Single swaps in an antibody Fv directed at a Paenibacillus phage protein

Target, a phage protein from Paenibacillus (possibly a single domain of it): MGKLTDLDEAIFDYEGEHGRIPEKVIVSIKYFNELIKDPKARQAVILSHDGSLTIMGIPCEKKPKQTEDYIFE

Starting Fv: VH: EVQLQQSGGELAKPGASVKMSCKSSGYGFEFYEMHWAKQAAGAGLEWIGYINPLNGATAYNAAFKGKATLAADKSSSTAYMAAAALTSEDSAVYYCARFQFAASGYWGQGTTLTVSS VL: DVLMTQAPLTLPVSLGDQASISCRSSQAVIDDDGYTLLEWYLQKPGQSPALLIYKASKRFSGVPDRFSGSGSGTDFTLKISRVEAEDLGVYYCFQKAHVPPTFGGGTKLEIK

Structure prediction before any mutation:
């Protein structure tokens, strides 16, 4: 199944509920590792030279002990 | 908020060309395909094509190949659709829409094109 | 191309009625990842299409729960449990599982 499609849907639902994109996406290490295997993620996940990470243009942090696949702020 | 603001209505003569715009705000413009649809008066919706603003890739409905040209400018978060060799059959409302993998929830307000002699 | 056929073309109702709109596709509406990417839109006069349902059965945020989508494969249905005046307009199904994405022909919901 497409892990990026699942996250895309969750962002879309957040946009509908809050009227804006999330300011941050916080992901588990496990979810992130599965996400980047999705071929669609190649263009959507950006690691910048300064070490910052974005998914679909949204700032992203990896949180090692997080049990949820992703959390929006 | 996510918004798609389309350019104003157009009047054109047969044989002319037109270029309309769709300015995006509130999201990362280059990470979502921009799709375009046509709706002639009293008719249903017809898909024209899309552009991927990140890499410039496009695809077109066969009915619009040679008629429509799609472009995107990342620096202004603006997508463009040009139409050439206009006829009265090109008279319609043209919509831009932000597509996502799961859903397509954000549409511009439409640009009305009227082609008359 | 995937042909999307809606029925009926015009659906006259009284306020408070249940309404049911059919959409059939010439190919299964399933993408390479196994998602059923079938959407329903309402277009009110003079307005852009507004998303109601995505992934065949998921209500978009803010859409009243009197709207429900169902179906899979080639057969899809939109139901409105109790029609209100604000529900009047033209309903379109839309598939985006296959390129080119395609619209149904529309169903006009109107007062009898």
């Amino acid at each position: 199944m497409g892990k990026l499609t699942d996250l895309d849907e969750a962002i879309f639902d957040y946009e509908g509920e809050h009227g804006r994109i999330p300011e941050k996406v916080i992901v588990s290490i496990k979810y992130f590792n599965e996400l980047i295997k999705d071929p669609k993620a190649r263009q959507a996940v950006i690691l910048s030279h300064d070490g910052s990470l974005t998914i679909m243009g949204i700032p992203c942090e990896k949180k090692p002990k997080q049990t949820e696949d992703y959390i929006f702020e | 908020e996510v918004q798609l603001q389309q350019s104003g209505g157009e009047l054109a003569k047969p044989g002319a060309s037109v270029k309309m715009s769709c300015k995006s705000s509130g999201y990362g413009f280059e990470f979502y395909e921009m799709h375009w649809a046509k709706q002639a008066a009293g008719a249903g919706l017809e898909w024209i094509g899309y552009i991927n603003p990140l890499n410039g890739a496009t695809a077109y409905n066969a009915a619009f190949k040679g008629k429509a040209t799609l472009a995107a400018d990342k620096s202004s978060s603006t997508a463009y659709m040009a139409a050439a060799a206009l006829t009265s059959e090109d008279s319609a409302v043209y919509y831009c829409a932000r597509f996502q993998f799961a859903a397509s929830g954000y549409w511009g307000q439409g640009t009305t094109l009227t082609v008359s002699s | 191309d995937v042909l999307m056929t809606q029925a009926p073309l015009t659906l006259p109702v009284s306020l408070g009625d249940q309404a049911s709109i059919s959409c059939r596709s010439s190919q299964a509406v399933i993408d390479d990842d196994g998602y059923t990417l079938l959407e329903w839109y309402l277009q009110k006069p003079g307005q852009s299409p507004a998303l109601l349902i995505y992934k065949a059965s998921k209500r978009f945020s803010g859409v009243p729960d009197r709207f429900s989508g169902s179906g899979s494969g080639t057969d899809f249905t939109l139901k409105i449990s109790r029609v209100e005046a604000e529900d009047l307009g033209v309903y379109y199904c839309f598939q985006k599982a296959h390129v080119p994405p395609t619209f149904g022909g529309g169903t006009k919901l109107e007062i009898k």

The site centres on an acidic helix of the target that displays Asp8, Glu9, Asp13 and Glu15 around the aromatic ring of Phe12. Nearby lie Lys40 and Gln43, also helical, and a largely nonpolar patch formed by Ile21, Ile46, Met56 and Gly57. In the starting design, CDR-H3 and CDR-L2 meet the acidic helix, CDR-L1 reaches the target's N-terminus and Lys40, CDR-H1 faces the nonpolar patch, and CDR-H2 touches Gln43.

Every structure and binding outcome described here is a computational prediction, not a measurement. Antibody residues carry the prefix H: (heavy) or L: (light) and are numbered sequentially along each chain; unprefixed residues belong to the target. Each round compares one swap with the parent sequence, meaning the best design up to that point.

Round 1 introduces H:F31M in CDR-H1, and predicted binding is about the same. The phenylalanine rests against Ile46, Met56 and Gly57, and methionine covers the same surface. The patch appears to accept a sizeable nonpolar side chain whether or not it is aromatic. The parent sequence keeps H:Phe31.

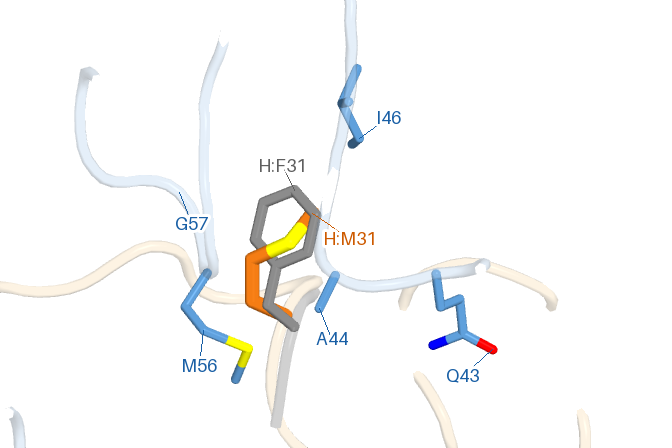
H:F31M beside Ile46, Met56 and Gly57, with the old side chain in gray, the new one in orange and target residues in blue. Throughout, dashed lines are the polar contacts of just the one model drawn; a bond that most other predictions lack is treated as absent in the text.

In round 2, L:S61H in CDR-L2 leaves predicted binding essentially unchanged. Serine touches Gly16 and hydrogen-bonds to its backbone. Histidine does both and also reaches Glu17, but extra contact at this edge of the site seems to be worth little. The serine stays.

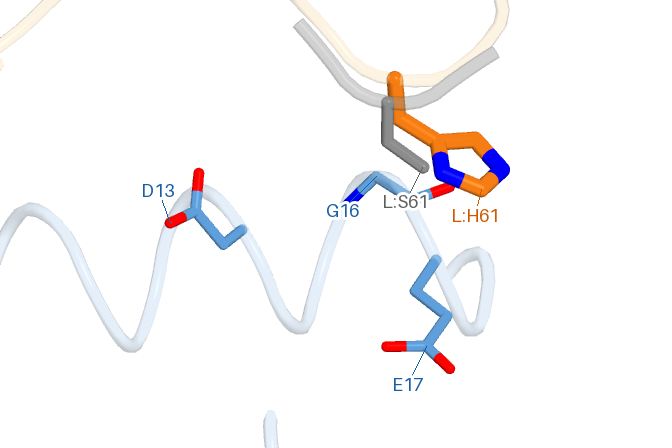
L:S61H with Asp13, Gly16 and Glu17.

Round 3 tests L:K55Y, also in CDR-L2, and the variant is predicted to bind worse. Lysine lies along Glu9 and forms a salt bridge with it, whereas tyrosine keeps the contact but has no positive charge to offer. The lost ion pair is the likely cost, and a new contact between H:Phe31 and Ala44 does not make up for it. The swap is dropped.

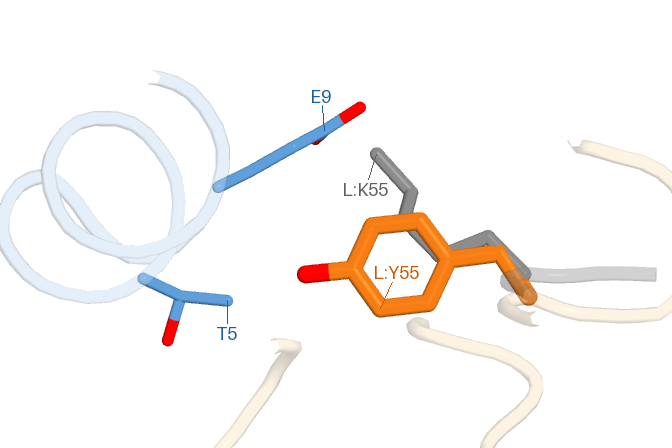
L:K55Y with Thr5 and Glu9.

With H:A102G in CDR-H3, round 4 gives a design that is predicted to bind worse. The backbone hydrogen bond to Asp8 survives, but the contact with Glu9 disappears along with the alanine methyl group. Glycine probably leaves a small gap and may also make the loop more flexible. Alanine is retained.

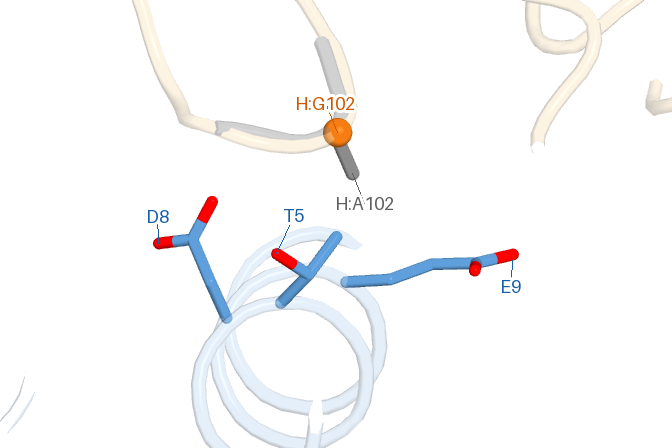
H:A102G with Thr5, Asp8 and Glu9.

Round 5 makes the neighbouring swap H:F101E, which is predicted to bind worse. The phenylalanine sits among Leu4, Thr5, Asp8 and Lys40, with its backbone hydrogen-bonded to Asp8. Glutamate keeps that bond and trades the packing for a hydrogen bond to Thr5 and a salt bridge with Lys40. Meanwhile, L:Asp33 loses its own bridge to Lys40, and H:Asn52 its hydrogen bond to Gln43. The ion pair has thus only changed hands, and a carboxylate close to Asp8 is plausibly unfavorable. The parent sequence is unchanged.

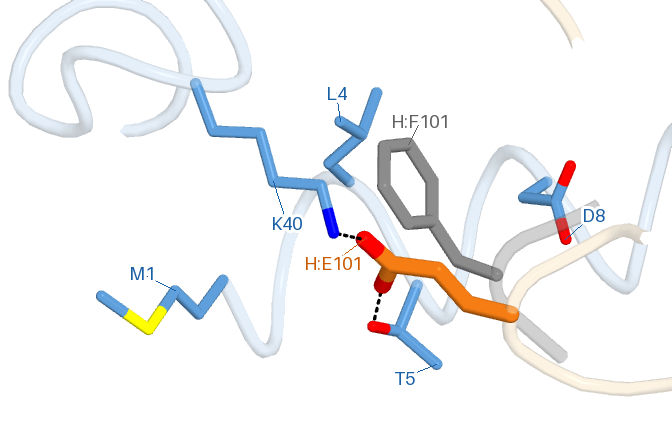
H:F101E with Leu4, Thr5, Asp8 and Lys40.

In round 6, the framework swap L:Y54D is predicted to bind far worse. Tyrosine lies against Glu9 and Phe12 and hydrogen-bonds to Asp13. Aspartate does none of this and puts a negative charge near Glu9. The bonds from H:Asn52 to Gln43, H:Ala102 to Asp8 and L:Asp33 to Lys40 also vanish, suggesting that repulsion and lost packing together unsettle the wider interface. The tyrosine stays.

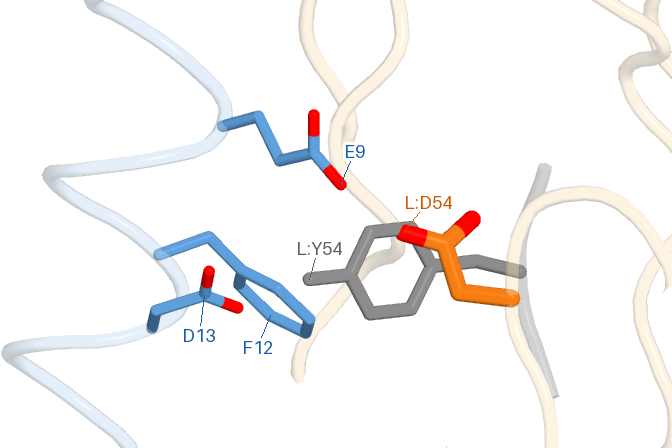
L:Y54D with Glu9, Phe12 and Asp13.

Round 7 brings H:G26N to CDR-H1, with no clear change in predicted binding. Glycine and asparagine alike only graze Ile21. The hydrogen bond from H:Asn52 to Gln43 is lost without evident penalty, which suggests that it contributes little. The swap is not adopted.

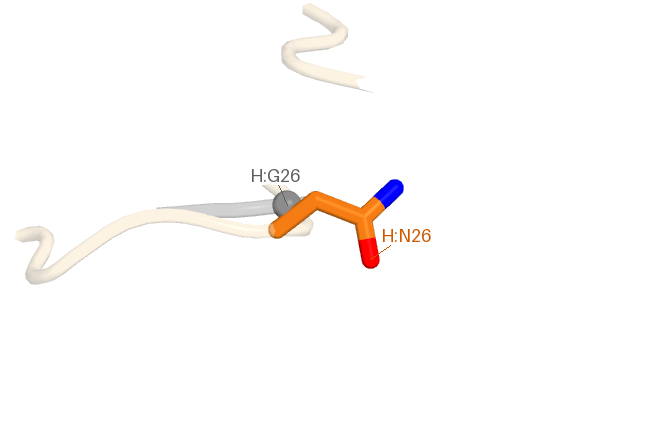
H:G26N, with no target residue near enough to be drawn.

Round 8 tries H:F31R, and this variant is predicted to bind far worse. The complex can no longer be modelled reliably, so no contacts can be assigned to the arginine. Since methionine could replace phenylalanine against Ile46, Met56 and Gly57, a reasonable inference is that this nonpolar surface tolerates a change of shape but not a charged group. H:Phe31 remains.

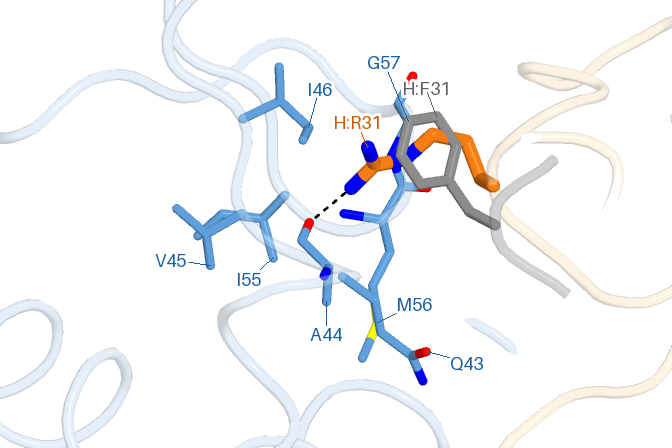
H:F31R with Ala44, Ile46, Met56 and Gly57.

The round 9 swap, H:Y27M in CDR-H1, is predicted to bind worse. Tyrosine is only marginally in contact with Ile21, while methionine settles against it, and H:Tyr32 gains a hydrogen bond to Asp8. However, CDR-H3 loses the H:Arg98 salt bridge with Glu15, the packing of H:Gln100 against Asp8 and the H:Ala102 backbone bond to Asp8. The tyrosine may help hold the neighbouring loops in position, and it is kept.

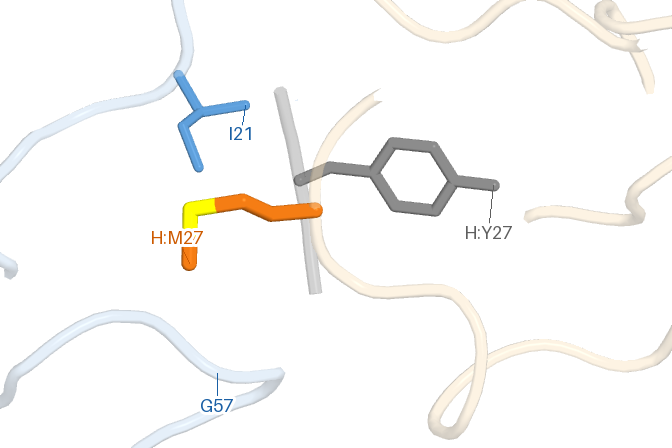
H:Y27M with Ile21 and Gly57.

In round 10, H:F101M is predicted to bind about as well as the parent sequence. Methionine reproduces the phenylalanine's contacts with Leu4, Thr5, Asp8 and Lys40, and the backbone bond to Asp8 holds. An aromatic ring is apparently not required here, but replacing it brings no gain and the swap is set aside.

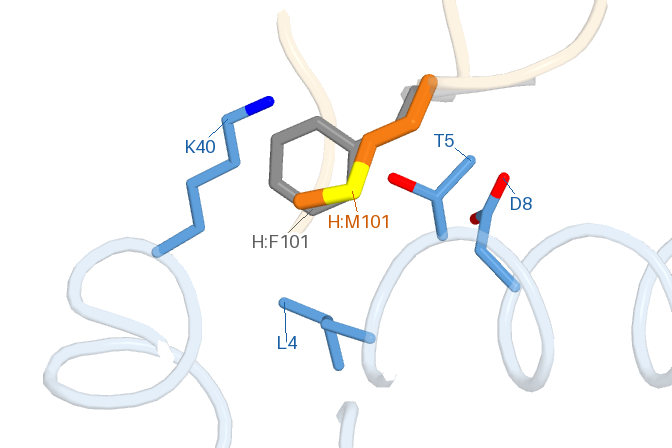
H:F101M with Leu4, Thr5, Asp8 and Lys40.

Round 11 places H:L54N in CDR-H2, and predicted binding hardly moves. Leucine leans against Gln43, whereas asparagine is almost out of contact with it. Together with round 7, this suggests that Gln43 is a peripheral part of the site. The parent sequence keeps leucine.

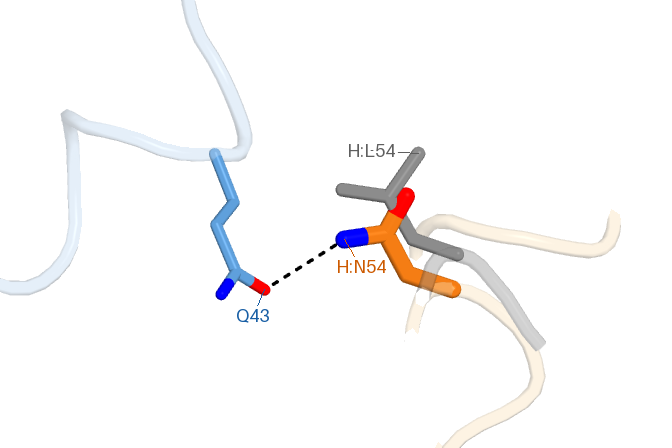
H:L54N with Gln43.

For round 12 the swap is H:Y106F in CDR-H3, and predicted binding is again similar. Both rings lie against Phe12 and Glu15. The two residues differ only by the tyrosine hydroxyl, which therefore seems dispensable. The swap is not carried forward.

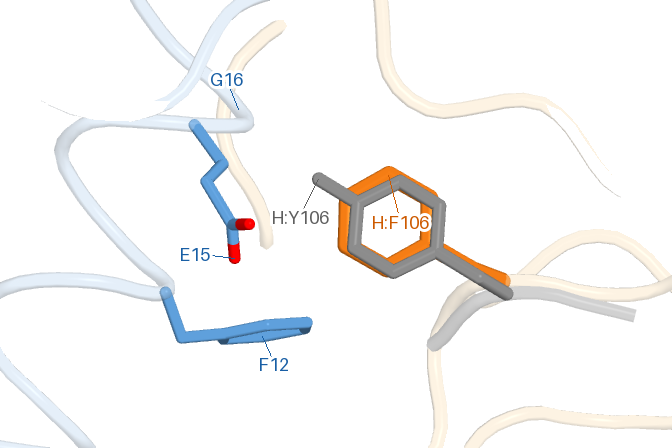
H:Y106F with Phe12, Glu15 and Gly16.

Round 13 tests H:F101S, which makes no appreciable difference to predicted binding. Serine retains only the Thr5 contact and the backbone bond to Asp8. H:Phe31 picks up Ala44, while the H:Asn52 bond to Gln43 and the L:Asp33 bridge to Lys40 are lost. Glutamate in round 5 caused those same losses and gave up the ring too, so its penalty more likely came from its charge. Phenylalanine stays in place.

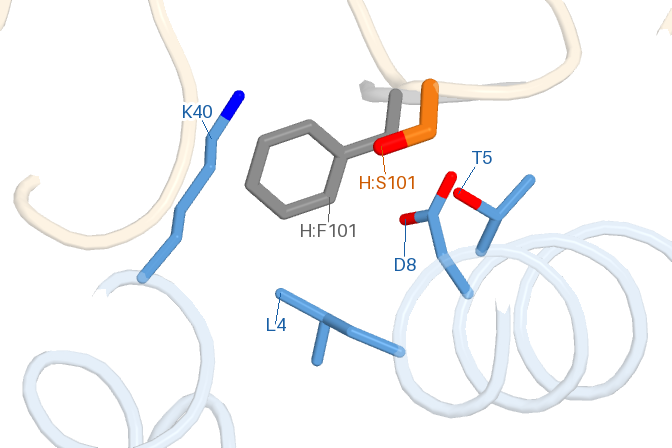
H:F101S with Leu4, Thr5, Asp8 and Lys40.

In round 14, L:F60H in CDR-L2 is predicted to bind better. Histidine lies against Phe12 just as phenylalanine does, so the contacts do not explain the gain. A smaller, more polar ring might suit the acidic surroundings of Phe12, but that is conjecture. The variant becomes the parent sequence.

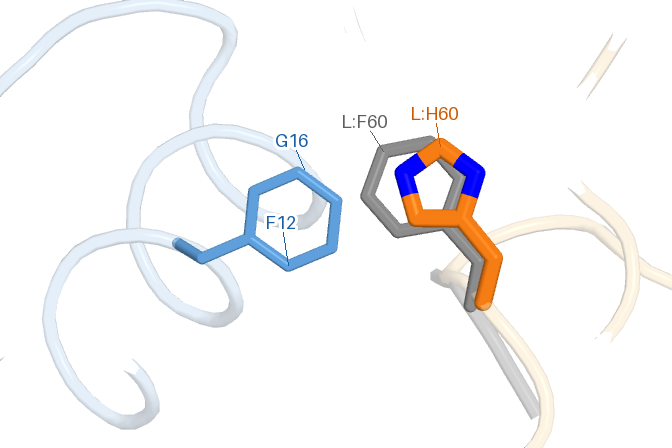
L:F60H with Phe12 and Gly16.

Round 15 adds H:G105A in CDR-H3, and the design is predicted to bind worse. Glycine scarcely reaches Phe12, while the alanine methyl presses against it. At the same time, H:Gln100 stops packing against Asp8 and L:Asp33 loses a contact with Gly2. The methyl may crowd a close fit, or the loop may need a backbone shape that favors glycine. The parent sequence keeps H:Gly105.

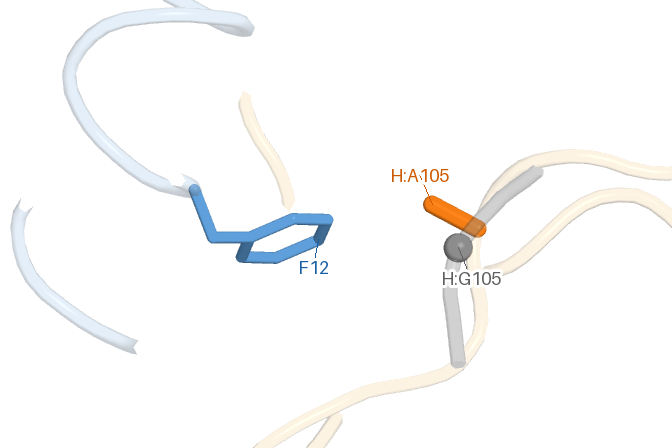
H:G105A with Phe12.

With H:G28P in CDR-H1, round 16 yields a design that is predicted to bind better. Glycine has no consistent contact with the target, whereas the proline ring rests against Ile21 and Gly57. This extends coverage of the nonpolar patch and may also stiffen the loop. A hydrogen bond between H:Tyr106 and Glu15 is lost, in keeping with the minor role of that hydroxyl. H:Pro28 joins L:His60 in the parent sequence.

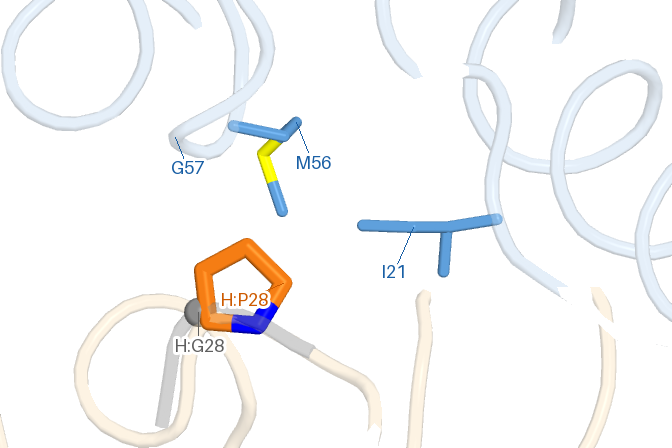
H:G28P with Ile21, Met56 and Gly57.

Round 17 introduces H:Y106T, and predicted binding is about level with the parent sequence. Threonine gives up the Phe12 contact and only brushes Glu15. Elsewhere, H:Val2 reaches Glu15, H:Phe101 reaches Met56, and H:Tyr32 hydrogen-bonds to Asp8 as H:Gln100 and H:Ala102 cease to. These shifts may offset one another, and the ring itself appears inessential. The swap is not taken up.

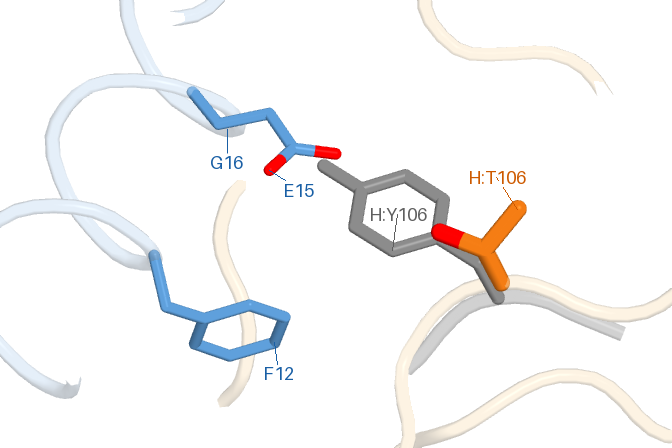
H:Y106T with Phe12, Glu15 and Gly16.

In round 18, H:Q100S in CDR-H3 is predicted to bind better. Glutamine hydrogen-bonds to Asp8 and lies against both Asp8 and Phe12, while serine keeps only the hydrogen bonding. The lost packing does not account for an improvement, although a short side chain may make the bond with less crowding and less loss of flexibility. The swap enters the parent sequence.

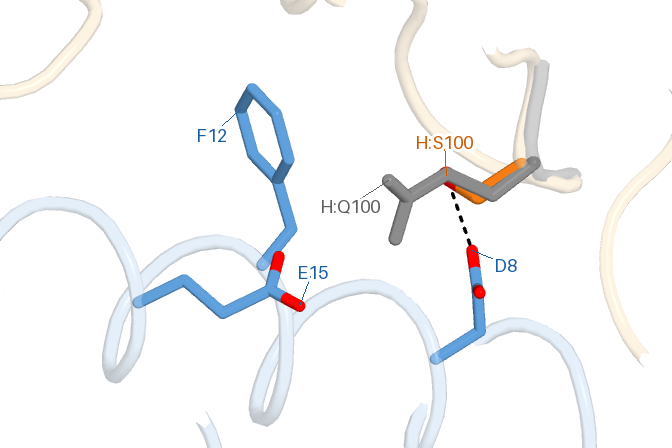
H:Q100S with Asp8, Phe12 and Glu15.

The best design overall combines L:F60H + H:G28P + H:Q100S. It is predicted to bind far better than the starting Fv, and its interface is modelled with confidence.

Final Fv: VH: EVQLQQSGGELAKPGASVKMSCKSSGYPFEFYEMHWAKQAAGAGLEWIGYINPLNGATAYNAAFKGKATLAADKSSSTAYMAAAALTSEDSAVYYCARFSFAASGYWGQGTTLTVSS VL: DVLMTQAPLTLPVSLGDQASISCRSSQAVIDDDGYTLLEWYLQKPGQSPALLIYKASKRHSGVPDRFSGSGSGTDFTLKISRVEAEDLGVYYCFQKAHVPPTFGGGTKLEIK

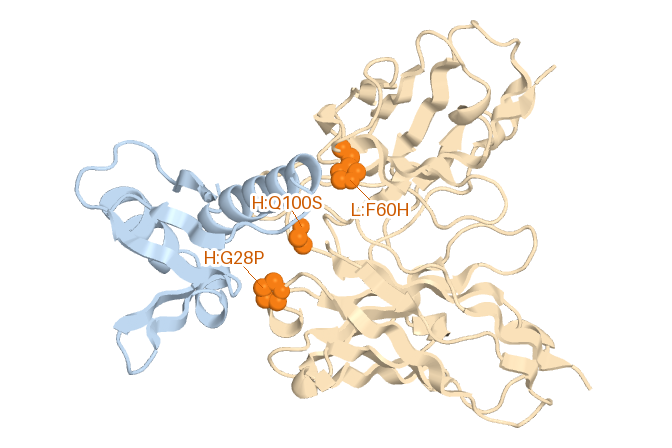
The whole final complex, with the target in pale blue, the Fv in pale orange and the side chains that differ from the start as orange spheres.

Against this target, the predictions favor a binder that complements the acidic helix closely. Asp8 takes hydrogen bonds from the CDR-H3 backbone at H:Phe101 and H:Ala102 and from a short polar side chain at H:100, where serine is preferred to glutamine. Glu9 is met by the positive charges of L:Lys55 and L:Lys58 and by the methyl of H:Ala102, and Glu15 pairs with H:Arg98. Around Phe12, the favored residues are tyrosine at L:54, which also bonds to Asp13, histidine at L:60 and glycine at H:105. On the nonpolar patch, the predictions favor proline at H:28 and a large hydrophobic residue, phenylalanine or methionine, at H:31.

There is more latitude at H:26, H:54, H:106 and L:61, and H:101 accepts the uncharged residues tried, large or small. The predictions disfavor acidic side chains facing Asp8 or Glu9, arginine on the nonpolar patch, and removal of the L:Lys55 charge or the H:Ala102 methyl. They also disfavor swaps such as H:Y27M and H:G105A, which gain a local contact while loosening the hold of CDR-H3 on the helix.